User: A small serine sits between a lysine and a leucine in a helix of my target, a bacterial DUF1858 domain-containing protein. I want to compare antibody Fv variants against that site.

The target is: MKITKDMVVEDVLSKYPETLDVFAKQGHCFGLLANPVARKSLAKLVTVETACKLHFIDLEKLLRELNEAVGKK

The starting Fv is: VH: QVQLVQSGAEVKKPGASVKVSCKASGYTFTKYVIHWVRQAPGQGLEWVGWIDPDDGDTFYAQKFRGRVTMTRDTSISTAYMELSRLRSDDTAVYYCARFGFRENTGMWGMDPWGRGTLVTVSS VL: QAVLTQPPSVSGAPGQRVTISCTGSSANIGLGVSVHWYQQLPGTAPKLLIYENNKRPSGVPDRFSGSKSGTSASLAITGLQAEDEADYYCQSFDVSLEAFVFGGGTQLTVL

The two are predicted to dock like this:
């Protein structure tokens, strides 16, 4: 897996820009990641795992979707 | 423990510039974005912009573009905001605030705030 | 003009419940953008009171609560106390302005 639970969300987005749509589909706060002004304040501080815990998102499902997005281009 | 200490009050004339400092302690300075927010006497809070101390990236509210410059010195954990071509309606308390996140609770937002720096612009 | 509209003042007696509204638009709260609330006691810096619509930082009493619906948010204070006399600001992010935005502020008076 290229993307792991311990990666910071901003680092995932920077290394794999194609993952933005996968994050944005998860809900309201992730939708702000498309805006660069909001993104720096939000995405820099949380790992993929922590973000899932905060928003009650299925971590394994999200990791699968993120890695599929990276693998399919 | 986490603390933002701001520089002292300034009195300036119209047309001058002011540079306010914000020294961070009690946390890893480069890990958090610093926001600047001002408050004119008897008025509300107005967002000025932010700086990411890690790479020096900035974003300014449209009202301040062309007049504000935010910088940092990571060796002394200090952020700066400089406002040029001052006019009387720039008289305000200027706050710095960390955009914070607490891993154990998931809390995030502007926390903490500095105590503010009064900038008075008068002829 | 403030992007987020708050009443300029509200008042209540000790022990009462008061609410403070924060009305936004389809460019901010209406898109589901989170709302934070800040308390500013007289002569002090603002302090984070509510984050992510309805969550309280450690040390904030549970008599403070937040909610969000449609294009608006609300701060509720129950069991009103004299020390709650302060200014209260809502804050969000506006996509069209590409800016963090504050409400105009509400002065709470405890009678």
């Amino acid at each position: 897996m290229k993307i792991t639970k311990d990666m910071v969300v901003e680092d995932v987005l920077s290394k794999y820009p194609e993952t933005l749509d996968v994050f944005a589909k998860q809900g309201h706060c992730f939708g702000l990641l498309a805006n660069p002004v909001a993104r720096k304040s939000l995405a820099k501080l949380v790992t993929v795992e922590t973000a899932c815990k905060l928003h009650f998102i299925d971590l394994e499902k999200l990791l699968r979707e993120l890695n599929e997005a990276v693998g399919k281009k | 423990q986490v603390q933002l200490v701001q520089s002292g009050a300034e009195v300036k004339k119209p047309g001058a510039s002011v540079k306010v400092s914000c020294k961070a302690s009690g946390y890893t300075f480069t890990k958090y974005v610093i926001h600047w927010v001002r408050q004119a006497p008897g008025q509300g809070l107005e967002w000025v912009g932010w700086i990411d101390p890690d790479d020096g990236d900035t974003f300014y509210a449209q009202k301040f573009r062309g007049r504000v410059t935010m910088t940092r010195d990571t060796s002394i954990s200090t952020a700066y905001m400089e406002l040029s071509r001052l006019r009387s309606d720039d008289t305000a308390v200027y706050y710095c605030a960390r955009f914070g996140f607490r891993e154990n609770t998931g809390m995030w937002g502007m926390d903490p705030w500095g105590r503010g720096t009064l900038v008075t612009v008068s002829s | 003009q403030a992007v987020l509209t708050q009443p300029p003042s509200v008042s209540g007696a000790p022990g009462q419940r008061v609410t403070i509204s924060c009305t936004g638009s389809s460019a901010n709260i209406g898109l589901g953008v989170s709302v934070h609330w800040y308390q500013q006691l007289p002569g002090t810096a603002p302090k984070l009171l509510i984050y992510e619509n309805n969550k309280r930082p450690s040390g904030v009493p549970d008599r403070f609560s937040g909610s969000k619906s449609g294009t608006s948010a609300s701060l509720a204070i129950t069991g009103l106390q004299a020390e709650d006399e302060a200014d209260y600001y809502c804050q969000s992010f506006d996509v069209s302005l590409e800016a963090f935005v504050f409400g105009g502020g509400t002065q709470l008076t405890v009678l």

Advisor: The structures and binding outcomes here all come from computation, not measurement. H: and L: mark the antibody's heavy and light chains, unprefixed residues are the target's, and numbering runs sequentially along each chain. The starting Fv, which has no reliably predicted binding position, is the current lead until a variant beats it.

User: What is the expected binding outcome of L:V33E?

Advisor: Probably diminished binding. The substitution replaces a small hydrophobic side chain in CDR-L1 with an acid. Neither version docks convincingly, so contacts cannot explain the drop.

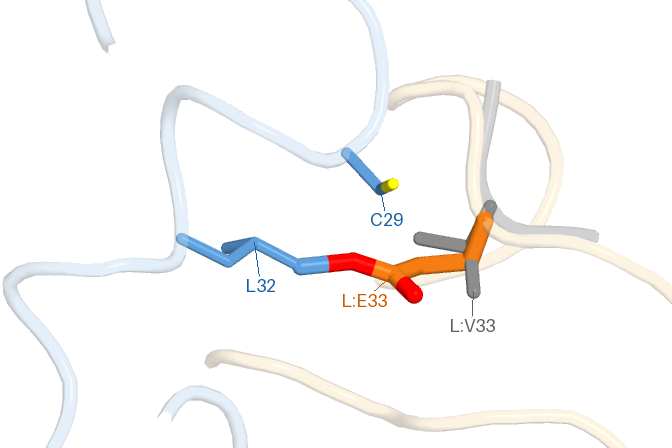
L:V33E near C29 and L32, with the old binder overlaid on the new pose, the old side chain gray, the new one orange and target residues blue. These views use one predicted model apiece and draw its polar contacts as dashes; some don't hold up in repeat predictions, and the text doesn't count them.

User: Does H:D52N+H:F101K gain or lose affinity compared with the current lead?

Advisor: It loses predicted affinity. CDR-H2 gives up a negative charge, and CDR-H3 trades an aromatic ring for lysine. With no dependable structure, the cause stays open.

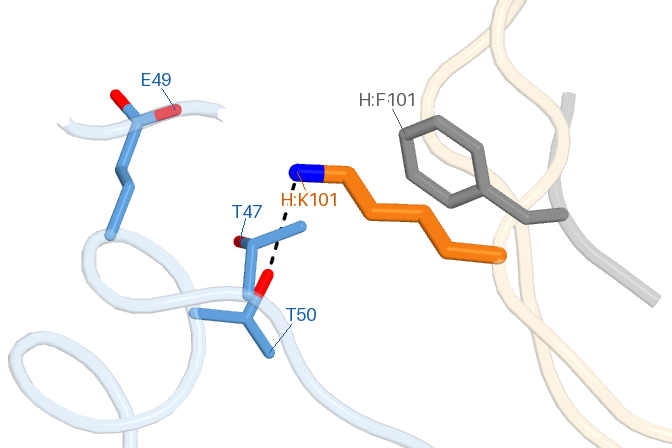
H:F101K near T47, E49 and T50, with the old binder overlaid on the new pose.

User: Does H:D54W compromise binding?

Advisor: No, it is predicted to roughly match the current lead, which stays. This CDR-H2 position seems to tolerate a bulky ring in place of an acid, though neither residue's contacts can be assigned.

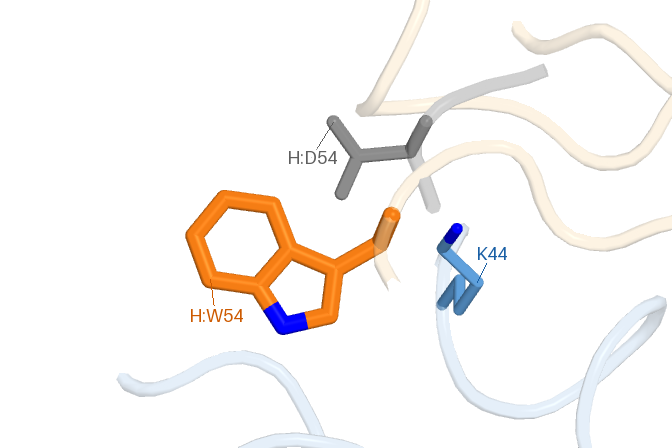
H:D54W beside K44.

User: Summarise the binding consequence of H:K31W.

Advisor: Reduced binding is predicted. A flexible, positive side chain in CDR-H1 becomes a large aromatic one, and the antibody still finds no settled position.

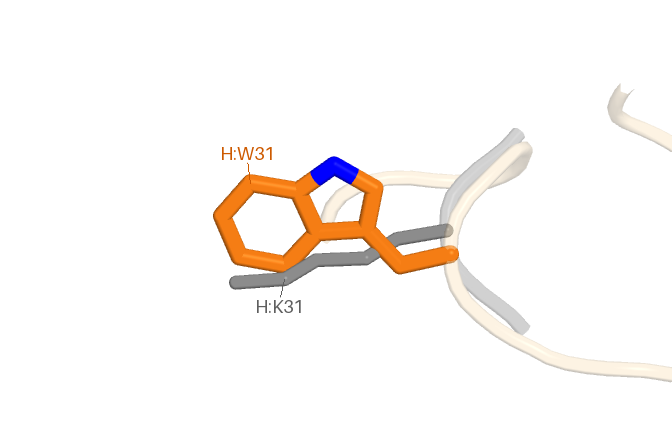
H:K31W, with the old binder overlaid on the new pose and no target residue close enough to draw.

User: Should H:D52I+H:G100R be avoided?

Advisor: Yes, predicted binding drops. An acid in CDR-H2 turns hydrophobic, while a CDR-H3 glycine gains bulk and positive charge. Either could be responsible, and the docking is too uncertain to say.

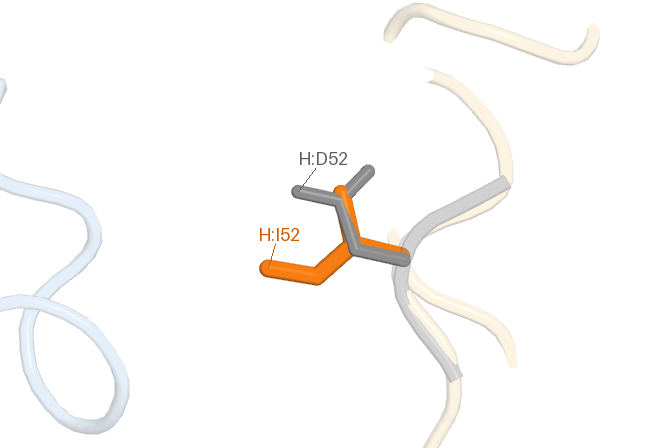
H:D52I, with the old binder overlaid on the new pose and no target residue within drawing range.

User: Real talk, is L:E98L bad news for binding?

Advisor: Yes, modelled binding suffers when this CDR-L3 acid becomes leucine. No trustworthy contacts show why, and the starting Fv remains the current lead.

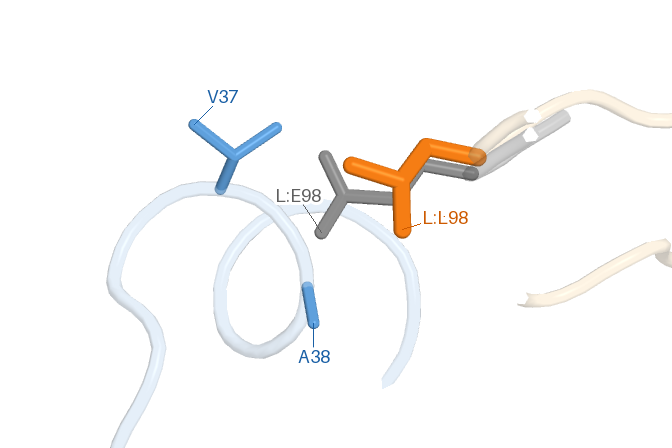
L:E98L near V37 and A38, with the old binder overlaid on the new pose.

User: What should I expect from H:F99Q+L:G32T?

Advisor: Probably improved binding, and the pair becomes the current lead. A defined complex now emerges: H:Q99 in CDR-H3 rests against S41, the helix serine, while L:T32 in CDR-L1 grazes H28, C29 and L32. Replacing glycine may steady that loop, but this round isolates neither substitution.

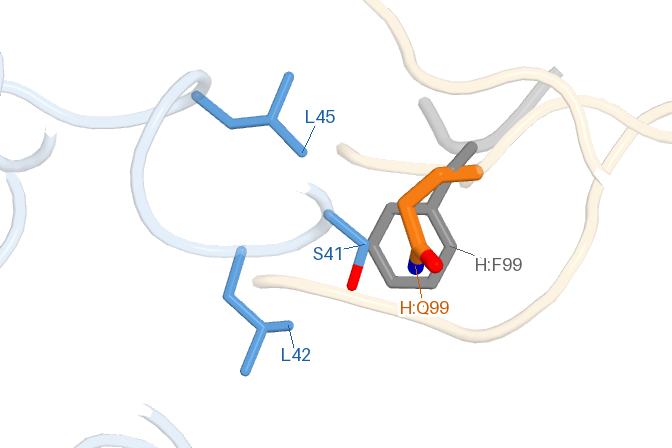
H:F99Q with S41, L42 and L45.

User: Explain whether H:F59M+L:V95S gains or loses affinity.

Advisor: It loses a great deal of predicted affinity. In the current lead, H:F59 in CDR-H2 lies against the target's loop residues P36 and V37, and L:V95 in CDR-L3 brushes N35. The variant no longer docks reliably. A flat ring may suit proline better than flexible methionine does, although the new serine could also contribute.

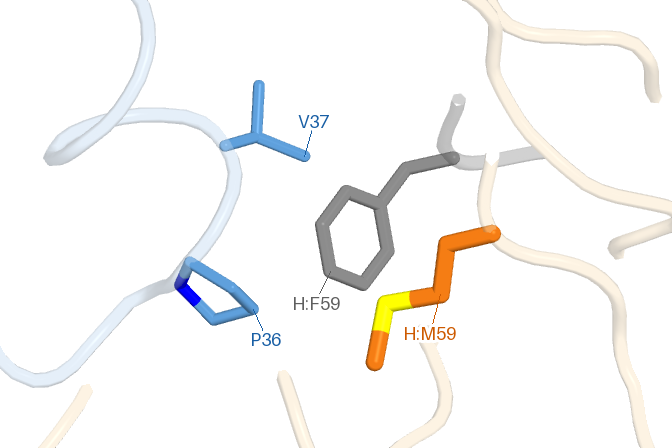
H:F59M with P36 and V37.

User: Does H:W108T compromise binding relative to the current lead?

Advisor: Yes, severely, according to the prediction. This CDR-H3 tryptophan has no consistent target contact in the current lead, yet threonine leaves the complex undefined. Direct contacts don't explain that; perhaps the large ring supports the loop's shape.

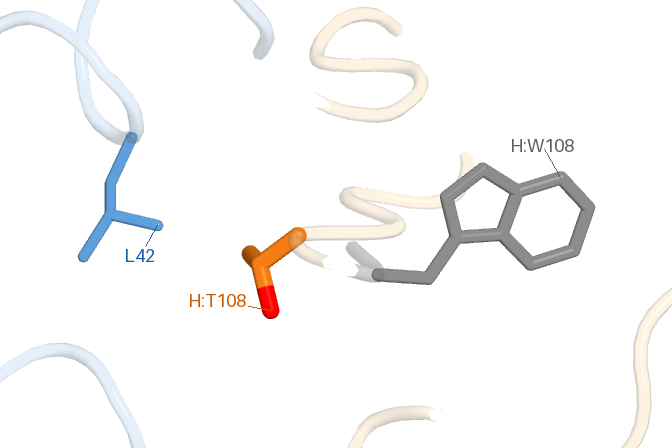
H:W108T near L42, with the variant overlaid on the earlier pose.

User: Sum up what H:F59W+H:F101V does to binding.

Advisor: It reduces computed binding. Beforehand, H:F59 covers P36 and V37, and H:F101 in CDR-H3 covers L45 and V46; afterwards, the placement is uncertain. Both replacements remain hydrophobic, which suggests that size and shape matter at one or both positions.

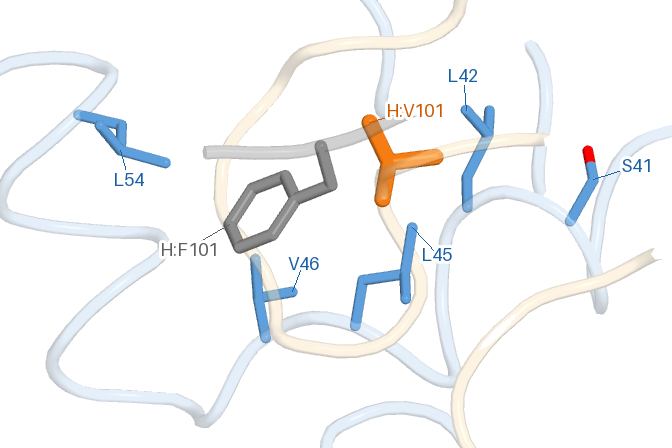
H:F101V near S41, L42, L45, V46 and L54, with the variant overlaid on the earlier pose.

User: Should I avoid L:F93V?

Advisor: No, it boosts predicted binding and joins the current lead. The CDR-L3 phenylalanine presses against L32, N35, V37 and A38, whereas valine only skims V37 and A38. H:D52 also stops packing against K40. Lost contact doesn't itself explain a gain, but a smaller side chain may let the surfaces fit more comfortably.

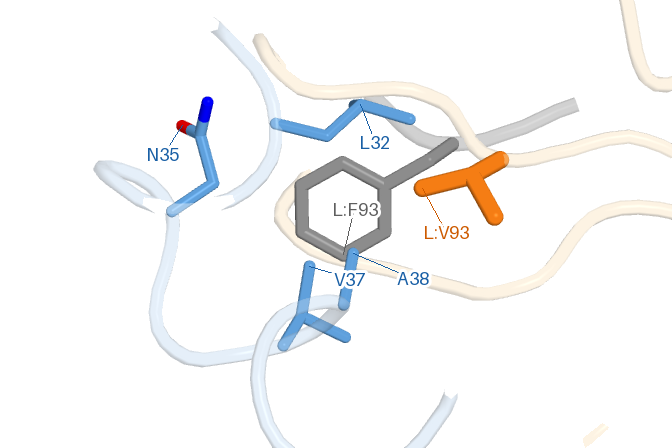
L:F93V with L32, N35, V37 and A38.

User: Frankly, is H:D57K+H:F101N bad news?

Advisor: Yes, predicted binding suffers badly. H:D57 in CDR-H2 forms a salt bridge with K40, so lysine would set like charges together. Asparagine would also put a polar group where H:F101 meets the hydrophobic L45 and V46. Either change could explain why the variant has no settled position.

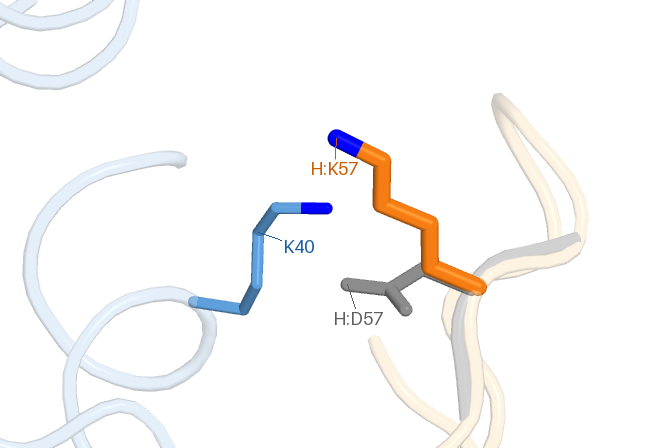
H:D57K near K40, with the variant overlaid on the earlier pose.

User: What is the likely outcome of H:T105R?

Advisor: Probably greatly diminished binding. This CDR-H3 threonine only just reaches L54, and with arginine no dependable complex is found. A long, charged side chain may be hard to accommodate here, though so faint a contact is thin evidence.

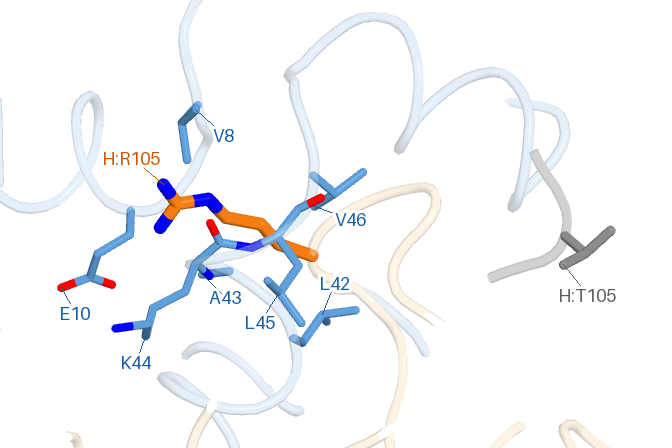
H:T105R near V8, E10 and L42 through V46, with the variant overlaid on the earlier pose.

User: Does H:Q99F+L:V33E gain or lose affinity against the current lead?

Advisor: It gains predicted affinity, and both substitutions carry forward. Where H:Q99 meets only S41, the restored phenylalanine also reaches L42 and L45, plausibly a better match for those leucines. L:E33 lightly touches L32, where valine has no lasting contact.

Elsewhere, H:V33 now packs against S41, H:H35 hydrogen-bonds to it, and H:F101 reaches T50, while H:W50 loses its packing with V37 and H:M107 with L42. Neither substitution can take sole credit. Since L:V33E alone fares worse in the starting Fv, its effect may depend on its neighbours or be outweighed here.

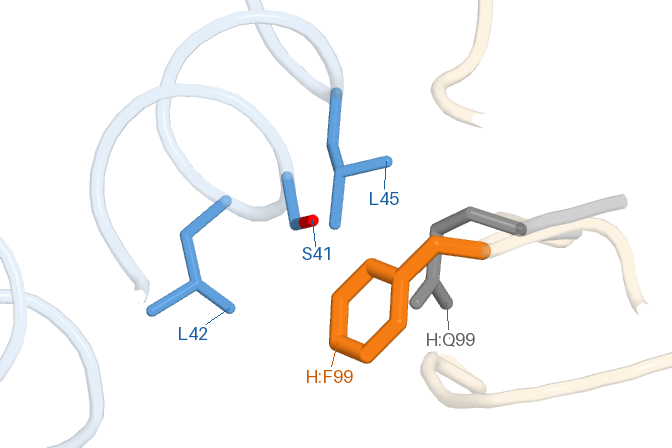
H:Q99F with S41, L42 and L45.

User: Is binding compromised by H:F59L?

Advisor: Yes, it is predicted to weaken. Leucine keeps the contact with V37 but loses P36. This single substitution supports the idea that phenylalanine's broad ring is useful for spanning both loop residues.

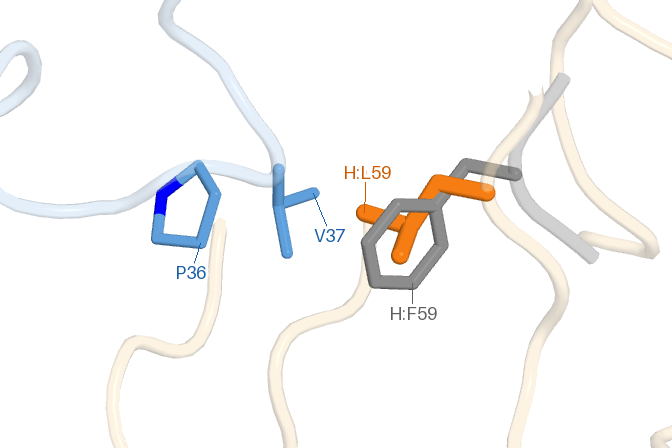
H:F59L with P36 and V37.

User: Summarise the effect of H:V33N+H:W108F.

Advisor: Sharply reduced binding is predicted. H:V33 in CDR-H1 nestles against K40 and S41, whereas asparagine hydrogen-bonds to S41 and K44. H:W108, which in the current lead lies against L42 and L45, becomes a smaller ring meeting L45 and V46. H:D52 shifts its packing from K44 to K40, and L:E33 settles against L32.

The new hydrogen bonds may not repay the cost of burying a polar group, or losing the ring's contact with L42 may hurt. This round cannot separate the two.

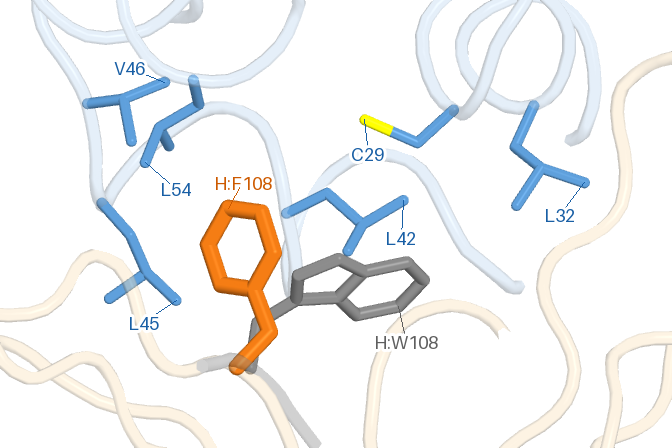
H:W108F with C29, L32, L42, L45, V46 and L54.

User: Is H:D52Q+L:E98M something to avoid?

Advisor: Yes, computed binding drops steeply. H:D52 in CDR-H2 forms salt bridges with K40 and K44, while L:E98 in CDR-L3 merely grazes V37. The variant cannot be placed reliably. Losing the charge beside those lysines is a plausible cause, but replacing L:E98 alone with leucine is also unfavorable in the starting Fv, so both may matter.

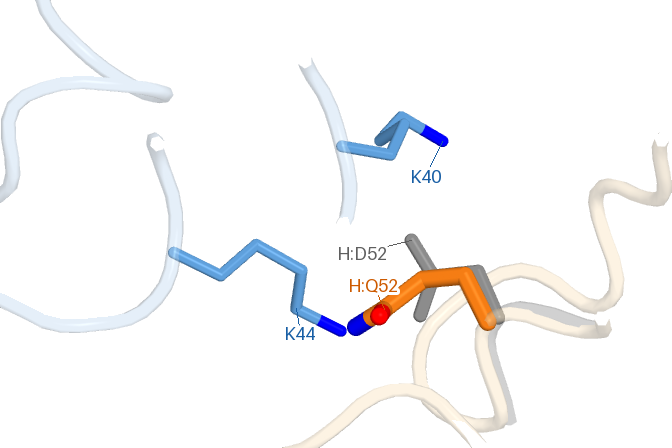
H:D52Q near K40 and K44, with the variant overlaid on the earlier pose.

User: Which design ranks highest overall?

Advisor: The one carrying L:G32T+L:V33E+L:F93V, with H:F99 back as it starts. Its predicted binding is far better than the starting Fv's, and its interface is modelled with moderate confidence.

Its sequence is: VH: QVQLVQSGAEVKKPGASVKVSCKASGYTFTKYVIHWVRQAPGQGLEWVGWIDPDDGDTFYAQKFRGRVTMTRDTSISTAYMELSRLRSDDTAVYYCARFGFRENTGMWGMDPWGRGTLVTVSS VL: QAVLTQPPSVSGAPGQRVTISCTGSSANIGLTESVHWYQQLPGTAPKLLIYENNKRPSGVPDRFSGSKSGTSASLAITGLQAEDEADYYCQSVDVSLEAFVFGGGTQLTVL

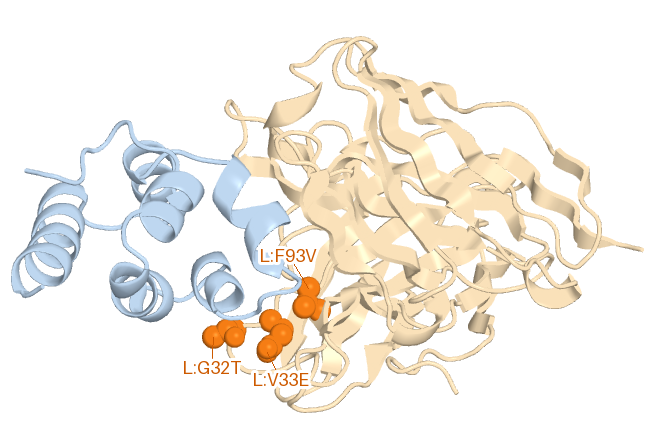
The whole final complex, with the target pale blue, the binder pale orange and side chains that differ from the start as orange spheres.

User: What does this target want from a binder?

Advisor: The predictions favor aromatic side chains over the hydrophobic patch beside S41. H:F99 and H:W108 cover L42 and L45, H:Y32 adds to L45, and H:F101 spans L45, V46, T50 and L54. S41 itself takes a hydrogen bond from H:H35, with the compact H:V33 alongside.

They also favor acids facing the lysines: H:D52, H:D55 and H:D57 pair with K40, while K44 meets H:D52 and the backbone of H:T30.

Around the target's loop, phenylalanine is the preferred residue tried at H:59, against P36 and V37. H:W47 and L:F100 also flank V37, H:W50 hydrogen-bonds to its backbone, and L:V95 meets N35. Beside A38, the smaller valine is favored over phenylalanine at L:93.

The predictions argue against leucine at H:59, threonine at H:108 and arginine at H:105. They also disfavor removing the charge of H:D52, reversing that of H:D57, making H:V33 polar or giving up the H:F101 ring, though those cautions rest on paired substitutions and are less certain.